# Fitting a nanobody to the strands and loops of a nucleoplasmin-like domain

A surface of β-strands offers a binder few deep cavities, so recognition has to be assembled from shallow contacts that exclude water without stranding polar groups. The site considered here, on a nucleoplasmin-like domain-containing protein from Nyssaceae, poses this problem with a largely nonpolar set of strand side chains bordered by loops. The binder is a nanobody of 112 residues, numbered sequentially rather than by an antibody scheme. All structures and outcomes described here are computational predictions, untested by experiment.

Target sequence: MVFWGMEVQPGELSVCPMIRRGAKIYITQATLGDGPTEEKCILLCAGGRLRTPPIFLCSLPAGRKDSCPLNLEIDDEVIFSVAGERSIHISGFVRE

Starting nanobody: EVQLVESGGGLVQAGGSLRLSCVASGINIKNDQMAWYRQPPGNERDWVATILLNVTFYADSVKGRFTVSRDNAKNTLYLQMNSLEPEDTATYYCWDEDNDIWGQGTLVTVSS

Folding the sequences together gives this model.
Amino acid sequence: MVFWGMEVQPGELSVCPMIRRGAKIYITQATLGDGPTEEKCILLCAGGRLRTPPIFLCSLPAGRKDSCPLNLEIDDEVIFSVAGERSIHISGFVRE
Amino acid sequence: EVQLVESGGGLVQAGGSLRLSCVASGINIKNDQMAWYRQPPGNERDWVATILLNVTFYADSVKGRFTVSRDNAKNTLYLQMNSLEPEDTATYYCWDEDNDIWGQGTLVTVSS
Repeated sequence: MVFWGMEVQPGELSVCPMIRRGAKIYITQATLGDGPTEEKCILLCAGGRLRTPPIFLCSLPAGRKDSCPLNLEIDDEVIFSVAGERSIHISGFVRE
Repeated sequence: EVQLVESGGGLVQAGGSLRLSCVASGINIKNDQMAWYRQPPGNERDWVATILLNVTFYADSVKGRFTVSRDNAKNTLYLQMNSLEPEDTATYYCWDEDNDIWGQGTLVTVSS
């Protein structure tokens, strides 16, 4: 298992590229990045083909809940974004 | 009562443009996850675009041609449709995902 992490910027689409065939990314945590303490941020995820609507993964009300556990298994291209003013760091590991 | 009302549909030539409006009443849509869906004749309802605060997502089939936006002062969601193609012919619906409320739809017909 190898550590994996990515910072998702607010208001932008962040592409999580496919990794090698037979390997998967396991995302286990989202953590609120730096910024204004008053804003709620929402982590959204969509398939890289953009054929289906984005899915709300978690809401992080700053100062109240700064991280949430995730249980995502990714073996294809996905797109992340944050609704709000702060970034969200997503982390986990890669396993074959 | 709470409702979403779409307007701005009509007949347009291929390559043309149209702007759809979705006016909300009885609720404030400013912080809601809002979406446009479309239903082509004889087919299922397909996702078109989603907006939440400062983030927009577009279905690949409309990316670069359609733009979703919101005017909070008018409590109105918009869909600007450019470079229209016959395949865009459908009834267009707005949806407030947070409140699970659909509009009644507005028909767009694109002729070749």

At the outset, most contacts come from the nanobody's second complementarity-determining region, CDR2. Its Leu52, Leu53, Val55 and Phe57 cover the target's strands, its Thr50 meets target Pro54, and its Asn54 forms a hydrogen bond to the backbone of target Gly84. From the framework, Trp47 lies along the target loop from Leu50 to Pro54, while Asp60 makes a backbone-to-backbone hydrogen bond with target Leu50. Each trial makes one mutation in the baseline, the best design up to that point.

## The rim beside target Leu50 and Leu13

Trial 1 makes Y58G, and predicted binding is stronger. The nanobody's Tyr58, in CDR2, only grazes target Leu50, and glycine does the same. The contacts do not explain the gain, although removing a large ring may let the neighboring backbone settle more comfortably. Gly58 enters the baseline.

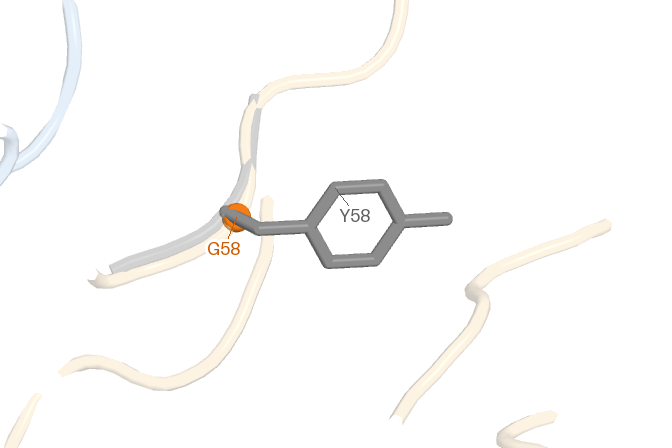
Y58G is shown with no target residue near enough to draw, in a scheme where old side chains are gray, new ones orange and target residues blue. Here and below, any dashes link polar atoms that lie close in one sampled model; only those that persist from model to model count as bonds in the text.

With T56V in trial 2, computed binding goes up. Both residues at this CDR2 position merely brush target Leu13. Valine keeps threonine's branched shape while trading its hydroxyl for a methyl group, which may suit the local strand or its nonpolar surroundings, but no new contact accounts for the result. Val56 is carried forward.

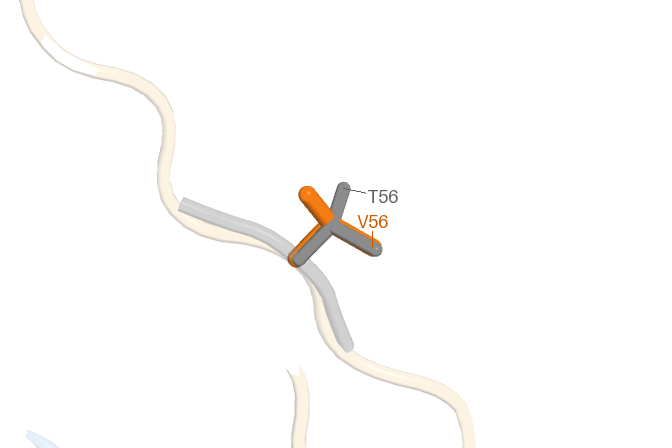
The T56V site appears without target residues, as none lies close enough.

## CDR2 across the strands and adjoining loops

Trial 3 introduces V55W, and predicted binding is far weaker. The nanobody's Val55 rests against target Gly11, Ser81 and Ala83, small residues that allow a close approach. With tryptophan, the complex has no reliably predicted arrangement. The likely reason is that an indole cannot occupy a space fitted to valine.

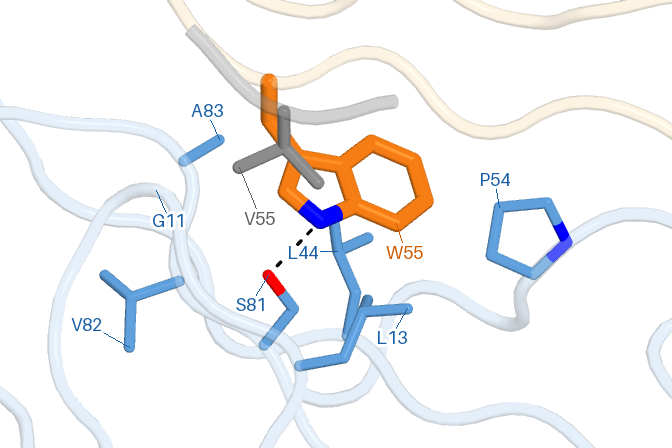
V55W is seen among target Gly11, Leu13, Leu44, Pro54, Ser81, Val82 and Ala83.

A59S, in trial 4, leaves computed binding about where it was. Alanine and serine at this CDR2 position both make only glancing contact with target Leu50, so the added hydroxyl seems to be neither useful nor burdensome. The baseline keeps Ala59.

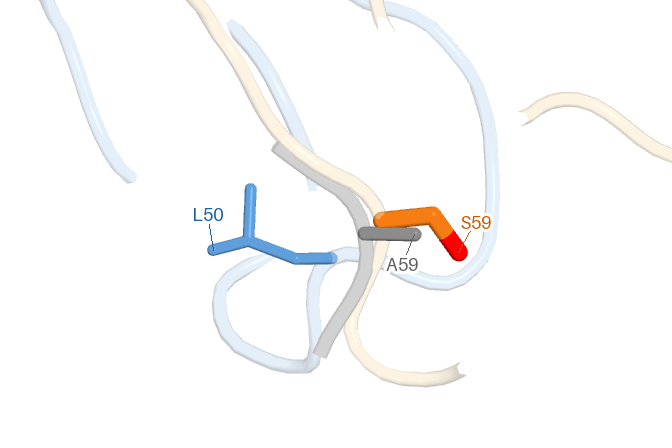
A59S is shown beside target Leu50.

In trial 5, N54F sends computed binding sharply down. The nanobody's Asn54 forms a hydrogen bond to the backbone of target Gly84, whereas the phenylalanine variant cannot be placed on the target with confidence. A phenyl ring has no equivalent of the amide's hydrogen-bonding groups and needs more room. Either difference could matter beside this loop.

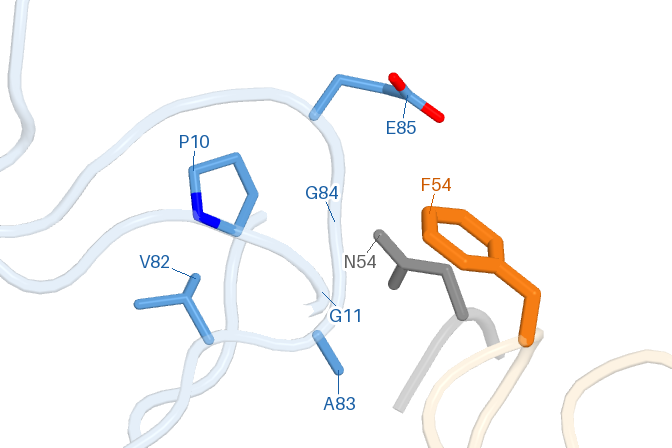
The N54F variant is overlaid on the earlier design's pose, near target Pro10, Gly11, Val82, Ala83, Gly84 and Glu85.

Trial 6 tests F57L, for which predicted binding is much weaker. The nanobody's Phe57 spans a broad, mostly nonpolar patch made of target Leu13, Leu44, Ala46, Pro54, Ile79 and Ser81. Leucine yields no dependable binding geometry. It is hydrophobic too, so its shorter, branched shape is the more plausible source of trouble.

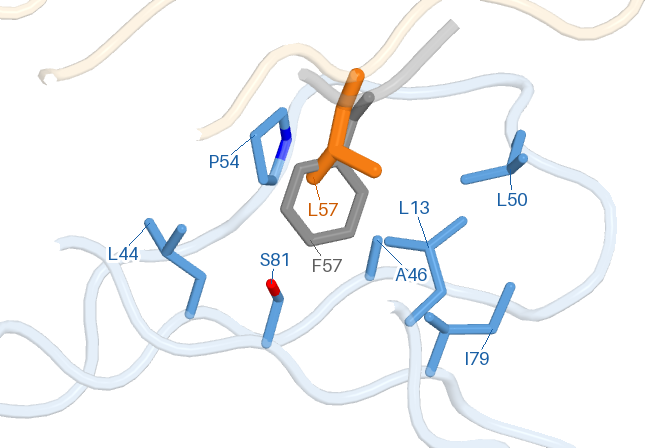
F57L is surrounded by target Leu13, Leu44, Ala46, Leu50, Pro54, Ile79 and Ser81.

Computed binding falls steeply with L53Y in trial 7. The nanobody's Leu53 lies against target Ala83, and tyrosine keeps that contact without finding another. The contacts leave the loss unexplained, though a long, rigid ring with a polar tip may be harder to accommodate here than leucine.

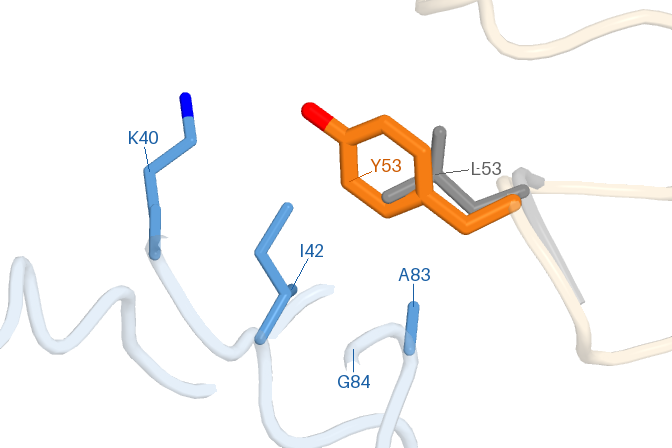
L53Y appears with target Lys40, Ile42, Ala83 and Gly84.

## The target's prolines and the CDR2 residues around them

Trial 8 makes T50Y, and predicted binding is far stronger. The nanobody's Thr50 reaches only target Pro54, while tyrosine lies against both Pro53 and Pro54. Aromatic faces pair well with proline rings, whose slightly polarized C–H bonds can point toward the π electrons, and this may underlie the gain.

The rest of the interface adjusts: nanobody Trp47 gives up target Pro54, Leu52 gives up target Ile42, and Val55 gives up target Gly11. The new fit apparently outweighs these losses, and Tyr50 joins the baseline.

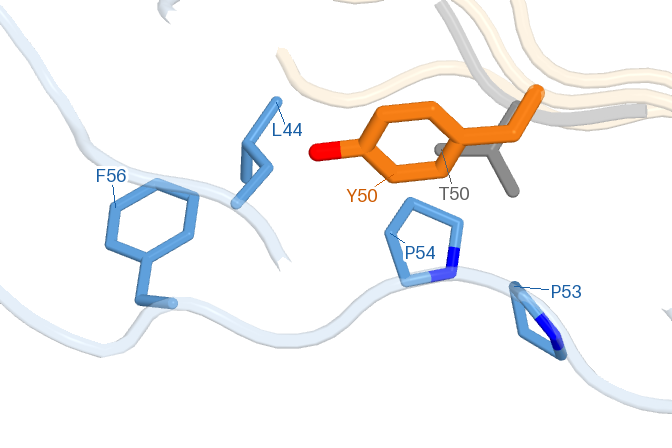
T50Y is shown with target Leu44, Pro53, Pro54 and Phe56.

G58Y restores the original residue in trial 9, and computed binding drops a long way. Like glycine, the tyrosine scarcely meets target Leu50, but nanobody Asp60 now loses its packing against that leucine. Together with trial 1, this suggests that the ring is unfavorable with either threonine or tyrosine at nanobody position 50.

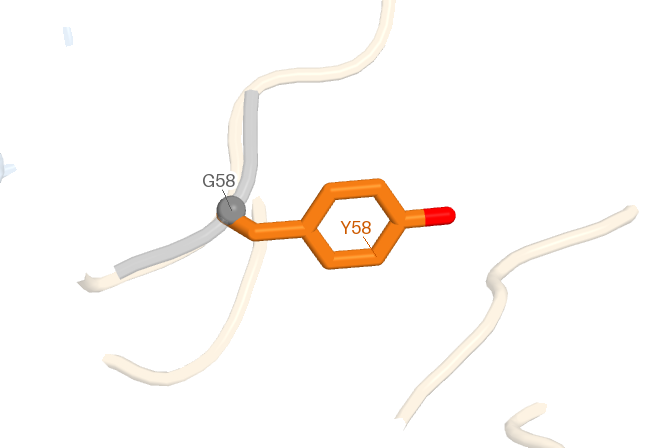
G58Y is drawn with no target residue in range.

Trial 10 brings F57M, with predicted binding essentially unchanged. Methionine retains target Leu13 and Pro54 but loses the contacts that phenylalanine makes with target Leu44, Ala46, Ile79 and Ser81. Its flexible, unbranched chain may adapt to the patch in a way that leucine cannot, although the contacts alone do not show why so much can be surrendered. Phe57 stays in the baseline.

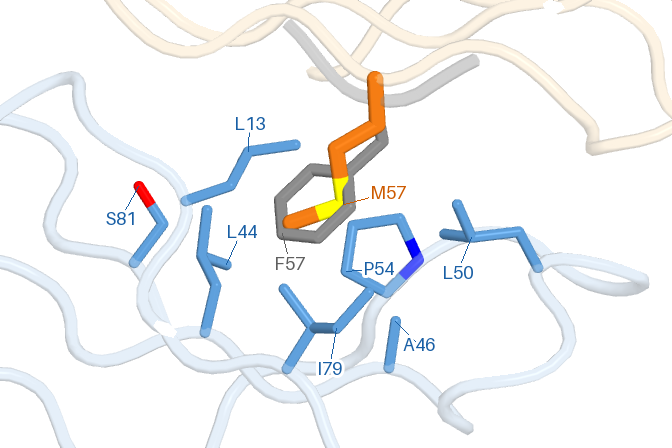
F57M sits among target Leu13, Leu44, Ala46, Leu50, Pro54, Ile79 and Ser81.

V56L, in trial 11, makes no appreciable difference to computed binding. Leucine, like valine, only skims target Leu13. Since both are nonpolar, the earlier gain over threonine may owe more to polarity than to exact shape. Val56 is retained.

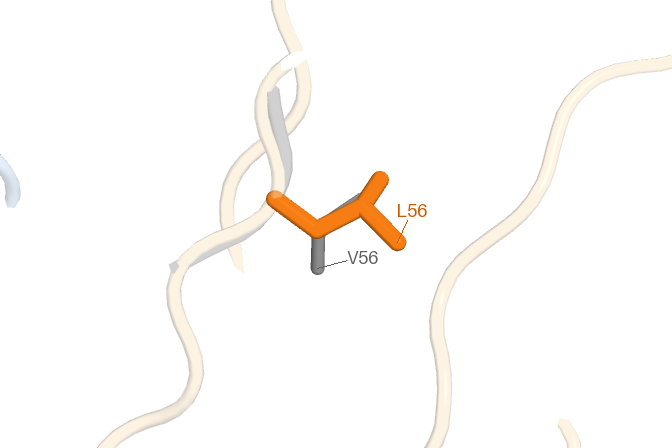
V56L is shown alone, with the target too distant to include.

For V55N in trial 12, predicted binding is much weaker. In the present baseline, nanobody Val55 nestles against target Leu44, Ser81 and Ala83, but the asparagine variant has no trustworthy placement. Asparagine is close to valine in size, so the cost may lie in burying an amide without good partners. Taken with tryptophan, it suggests a need for a side chain that is both compact and nonpolar.

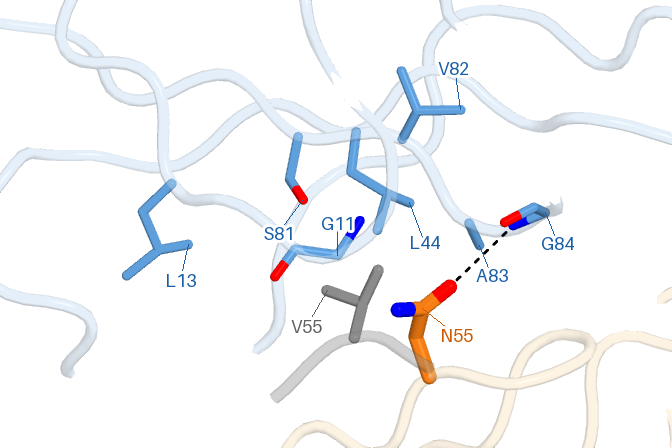
V55N appears with target Gly11, Leu13, Leu44, Ser81, Val82, Ala83 and Gly84.

Trial 13 tests G58A, and computed binding holds about level. Alanine remains at the fringe of target Leu50, and nanobody Asp60 loses its packing on that residue, just as it does with Tyr58. That lost contact therefore cannot by itself explain the penalty in trial 9, and side-chain bulk is the better candidate. The baseline keeps Gly58.

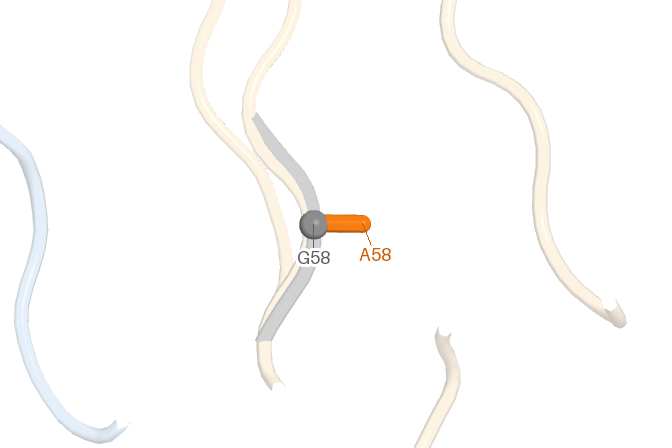
G58A is shown without any target residue close enough to draw.

## Target Phe56 and the neighboring nonpolar surface

Q33M, in trial 14, makes predicted binding far weaker. The nanobody's Gln33, in CDR1, leans on target Phe56. Methionine preserves this contact, and nanobody Trp47 even regains target Pro54. Nothing in these contacts explains the decline, but the similar lengths of the two side chains suggest that glutamine's polar end matters.

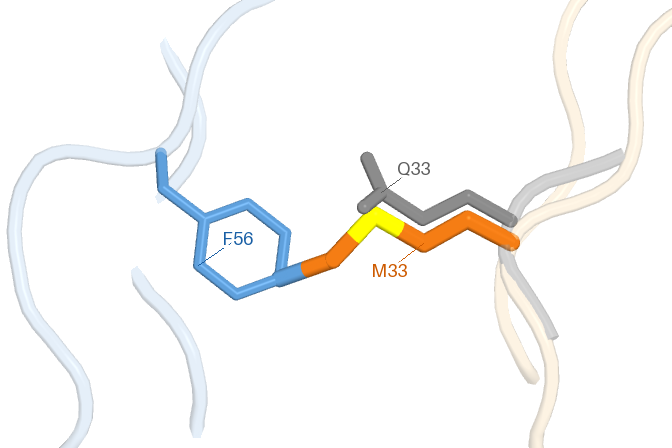
Q33M is shown next to target Phe56.

With Q33F in trial 15, computed binding goes down heavily. The new ring meets target Phe56, as glutamine does. Elsewhere, nanobody Leu52 recovers target Ile42 while nanobody Phe57 loses target Ile79. Pairing aromatic rings looks attractive, yet here it may disturb the seating of CDR2 as well as remove a polar group.

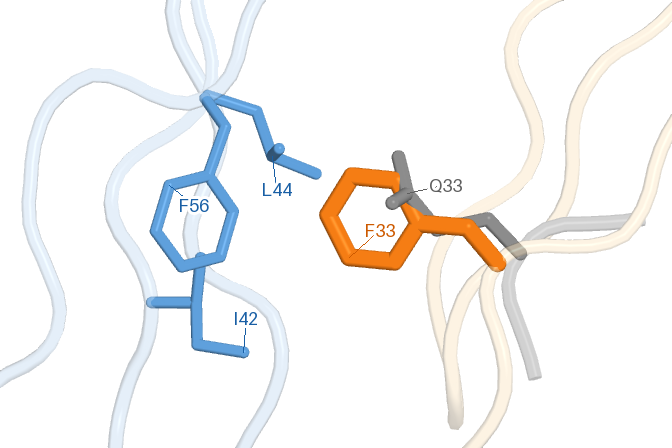
Q33F appears with target Ile42, Leu44 and Phe56.

Trial 16 makes Q33W, and predicted binding is again much weaker. Tryptophan extends beyond target Phe56 to Leu44, Pro54 and Ile55. Nanobody Trp47 regains target Pro54 and Val55 regains target Gly11, while Phe57 loses target Ile79. Wider contact thus need not mean a better fit, and the indole may be pushing the interface out of its preferred arrangement.

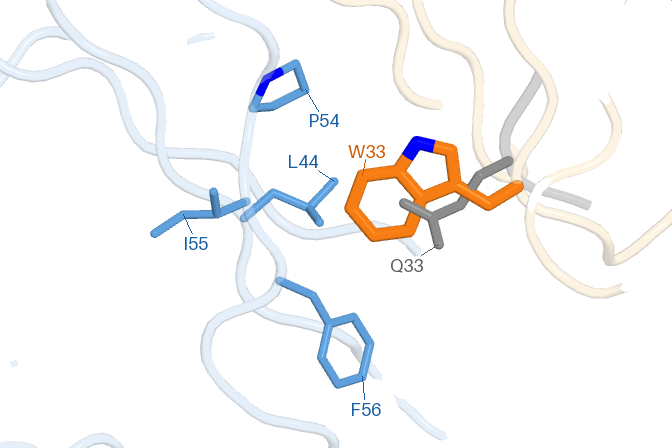
Q33W is seen with target Leu44, Pro54, Ile55 and Phe56.

Computed binding declines sharply with F57K in trial 17. In place of phenylalanine's broad contact with the patch around target Leu44 and Ile79, there is no confidently predicted complex. Lysine is flexible and unbranched like the tolerated methionine, which points to its charge: an ammonium group is costly to strip of water on a nonpolar surface.

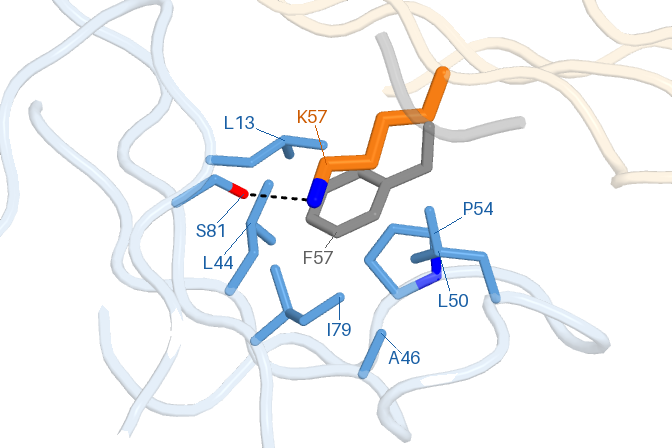
F57K is shown among target Leu13, Leu44, Ala46, Leu50, Pro54, Ile79 and Ser81.

Trial 18 introduces Y50V, and predicted binding weakens greatly. Valine keeps target Pro54 but loses Pro53, and nanobody Trp47 returns to Pro54, recreating the pattern seen with threonine. Nonpolar character alone appears insufficient, which supports a role for tyrosine's reach and flat ring.

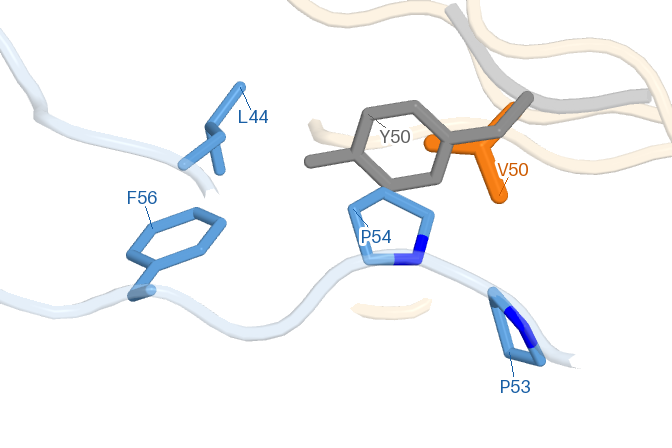
Y50V appears with target Leu44, Pro53, Pro54 and Phe56.

Q33E, in trial 19, leaves computed binding much the same. Glutamate contacts target Phe56 as glutamine does, with nearly the same shape and a polar end. Its tolerance, set against methionine, phenylalanine and tryptophan, suggests that this position favors a slender polar side chain, charged or not. Gln33 remains.

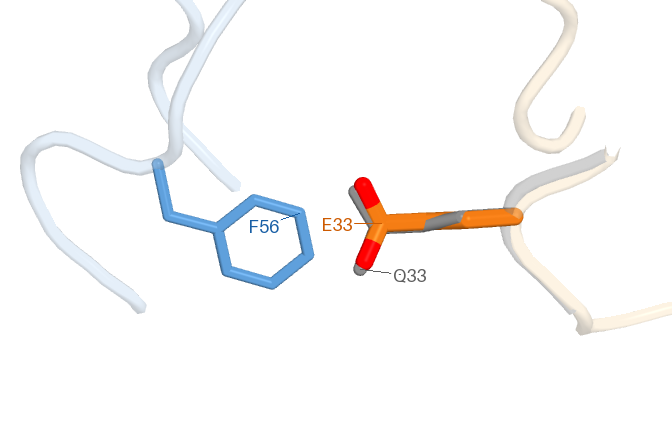
Q33E is shown beside target Phe56.

## The interface as a whole

The best design is the baseline established in trial 8, carrying Y58G, T56V and T50Y. Its predicted binding is far stronger than that of the starting nanobody, and its interface is modelled with confidence.

Final nanobody: EVQLVESGGGLVQAGGSLRLSCVASGINIKNDQMAWYRQPPGNERDWVAYILLNVVFGADSVKGRFTVSRDNAKNTLYLQMNSLEPEDTATYYCWDEDNDIWGQGTLVTVSS

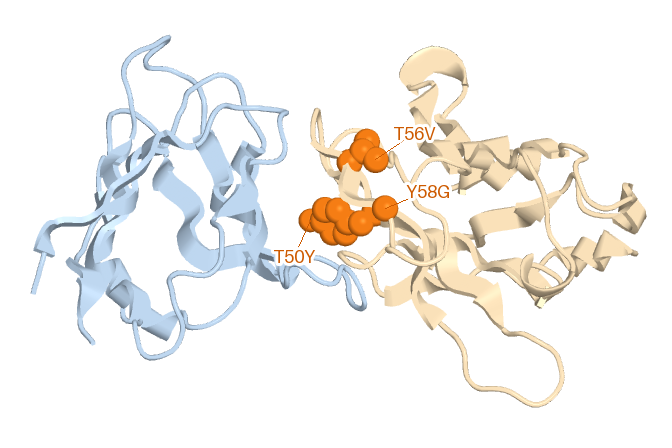
The final complex is shown with the target in pale blue, the nanobody in pale orange and the side chains that differ from the start as orange spheres.

The predictions favor a binder whose CDR2 matches this surface closely in shape. They call for tyrosine at nanobody position 50, across target Pro53 and Pro54, and for phenylalanine or methionine at 57, on the patch around target Leu13. They prefer compact, nonpolar valine at 55, leucine over tyrosine at 53, and asparagine at 54 for the backbone of target Gly84. Nanobody Trp47, Leu52 and Asp60 also contribute contacts, although no trial tests them.

Around this core, the predictions favor glutamine or glutamate at nanobody position 33, valine or leucine at 56, and glycine or alanine at 58, with either alanine or serine acceptable at 59. They disfavor short branched residues at 50, leucine or lysine at 57, asparagine at 55, and methionine or aromatic residues at 33. The large rings tried at 53, 54, 55 and 58 are also best avoided, since added aromatic bulk improves predicted binding only opposite the target's paired prolines.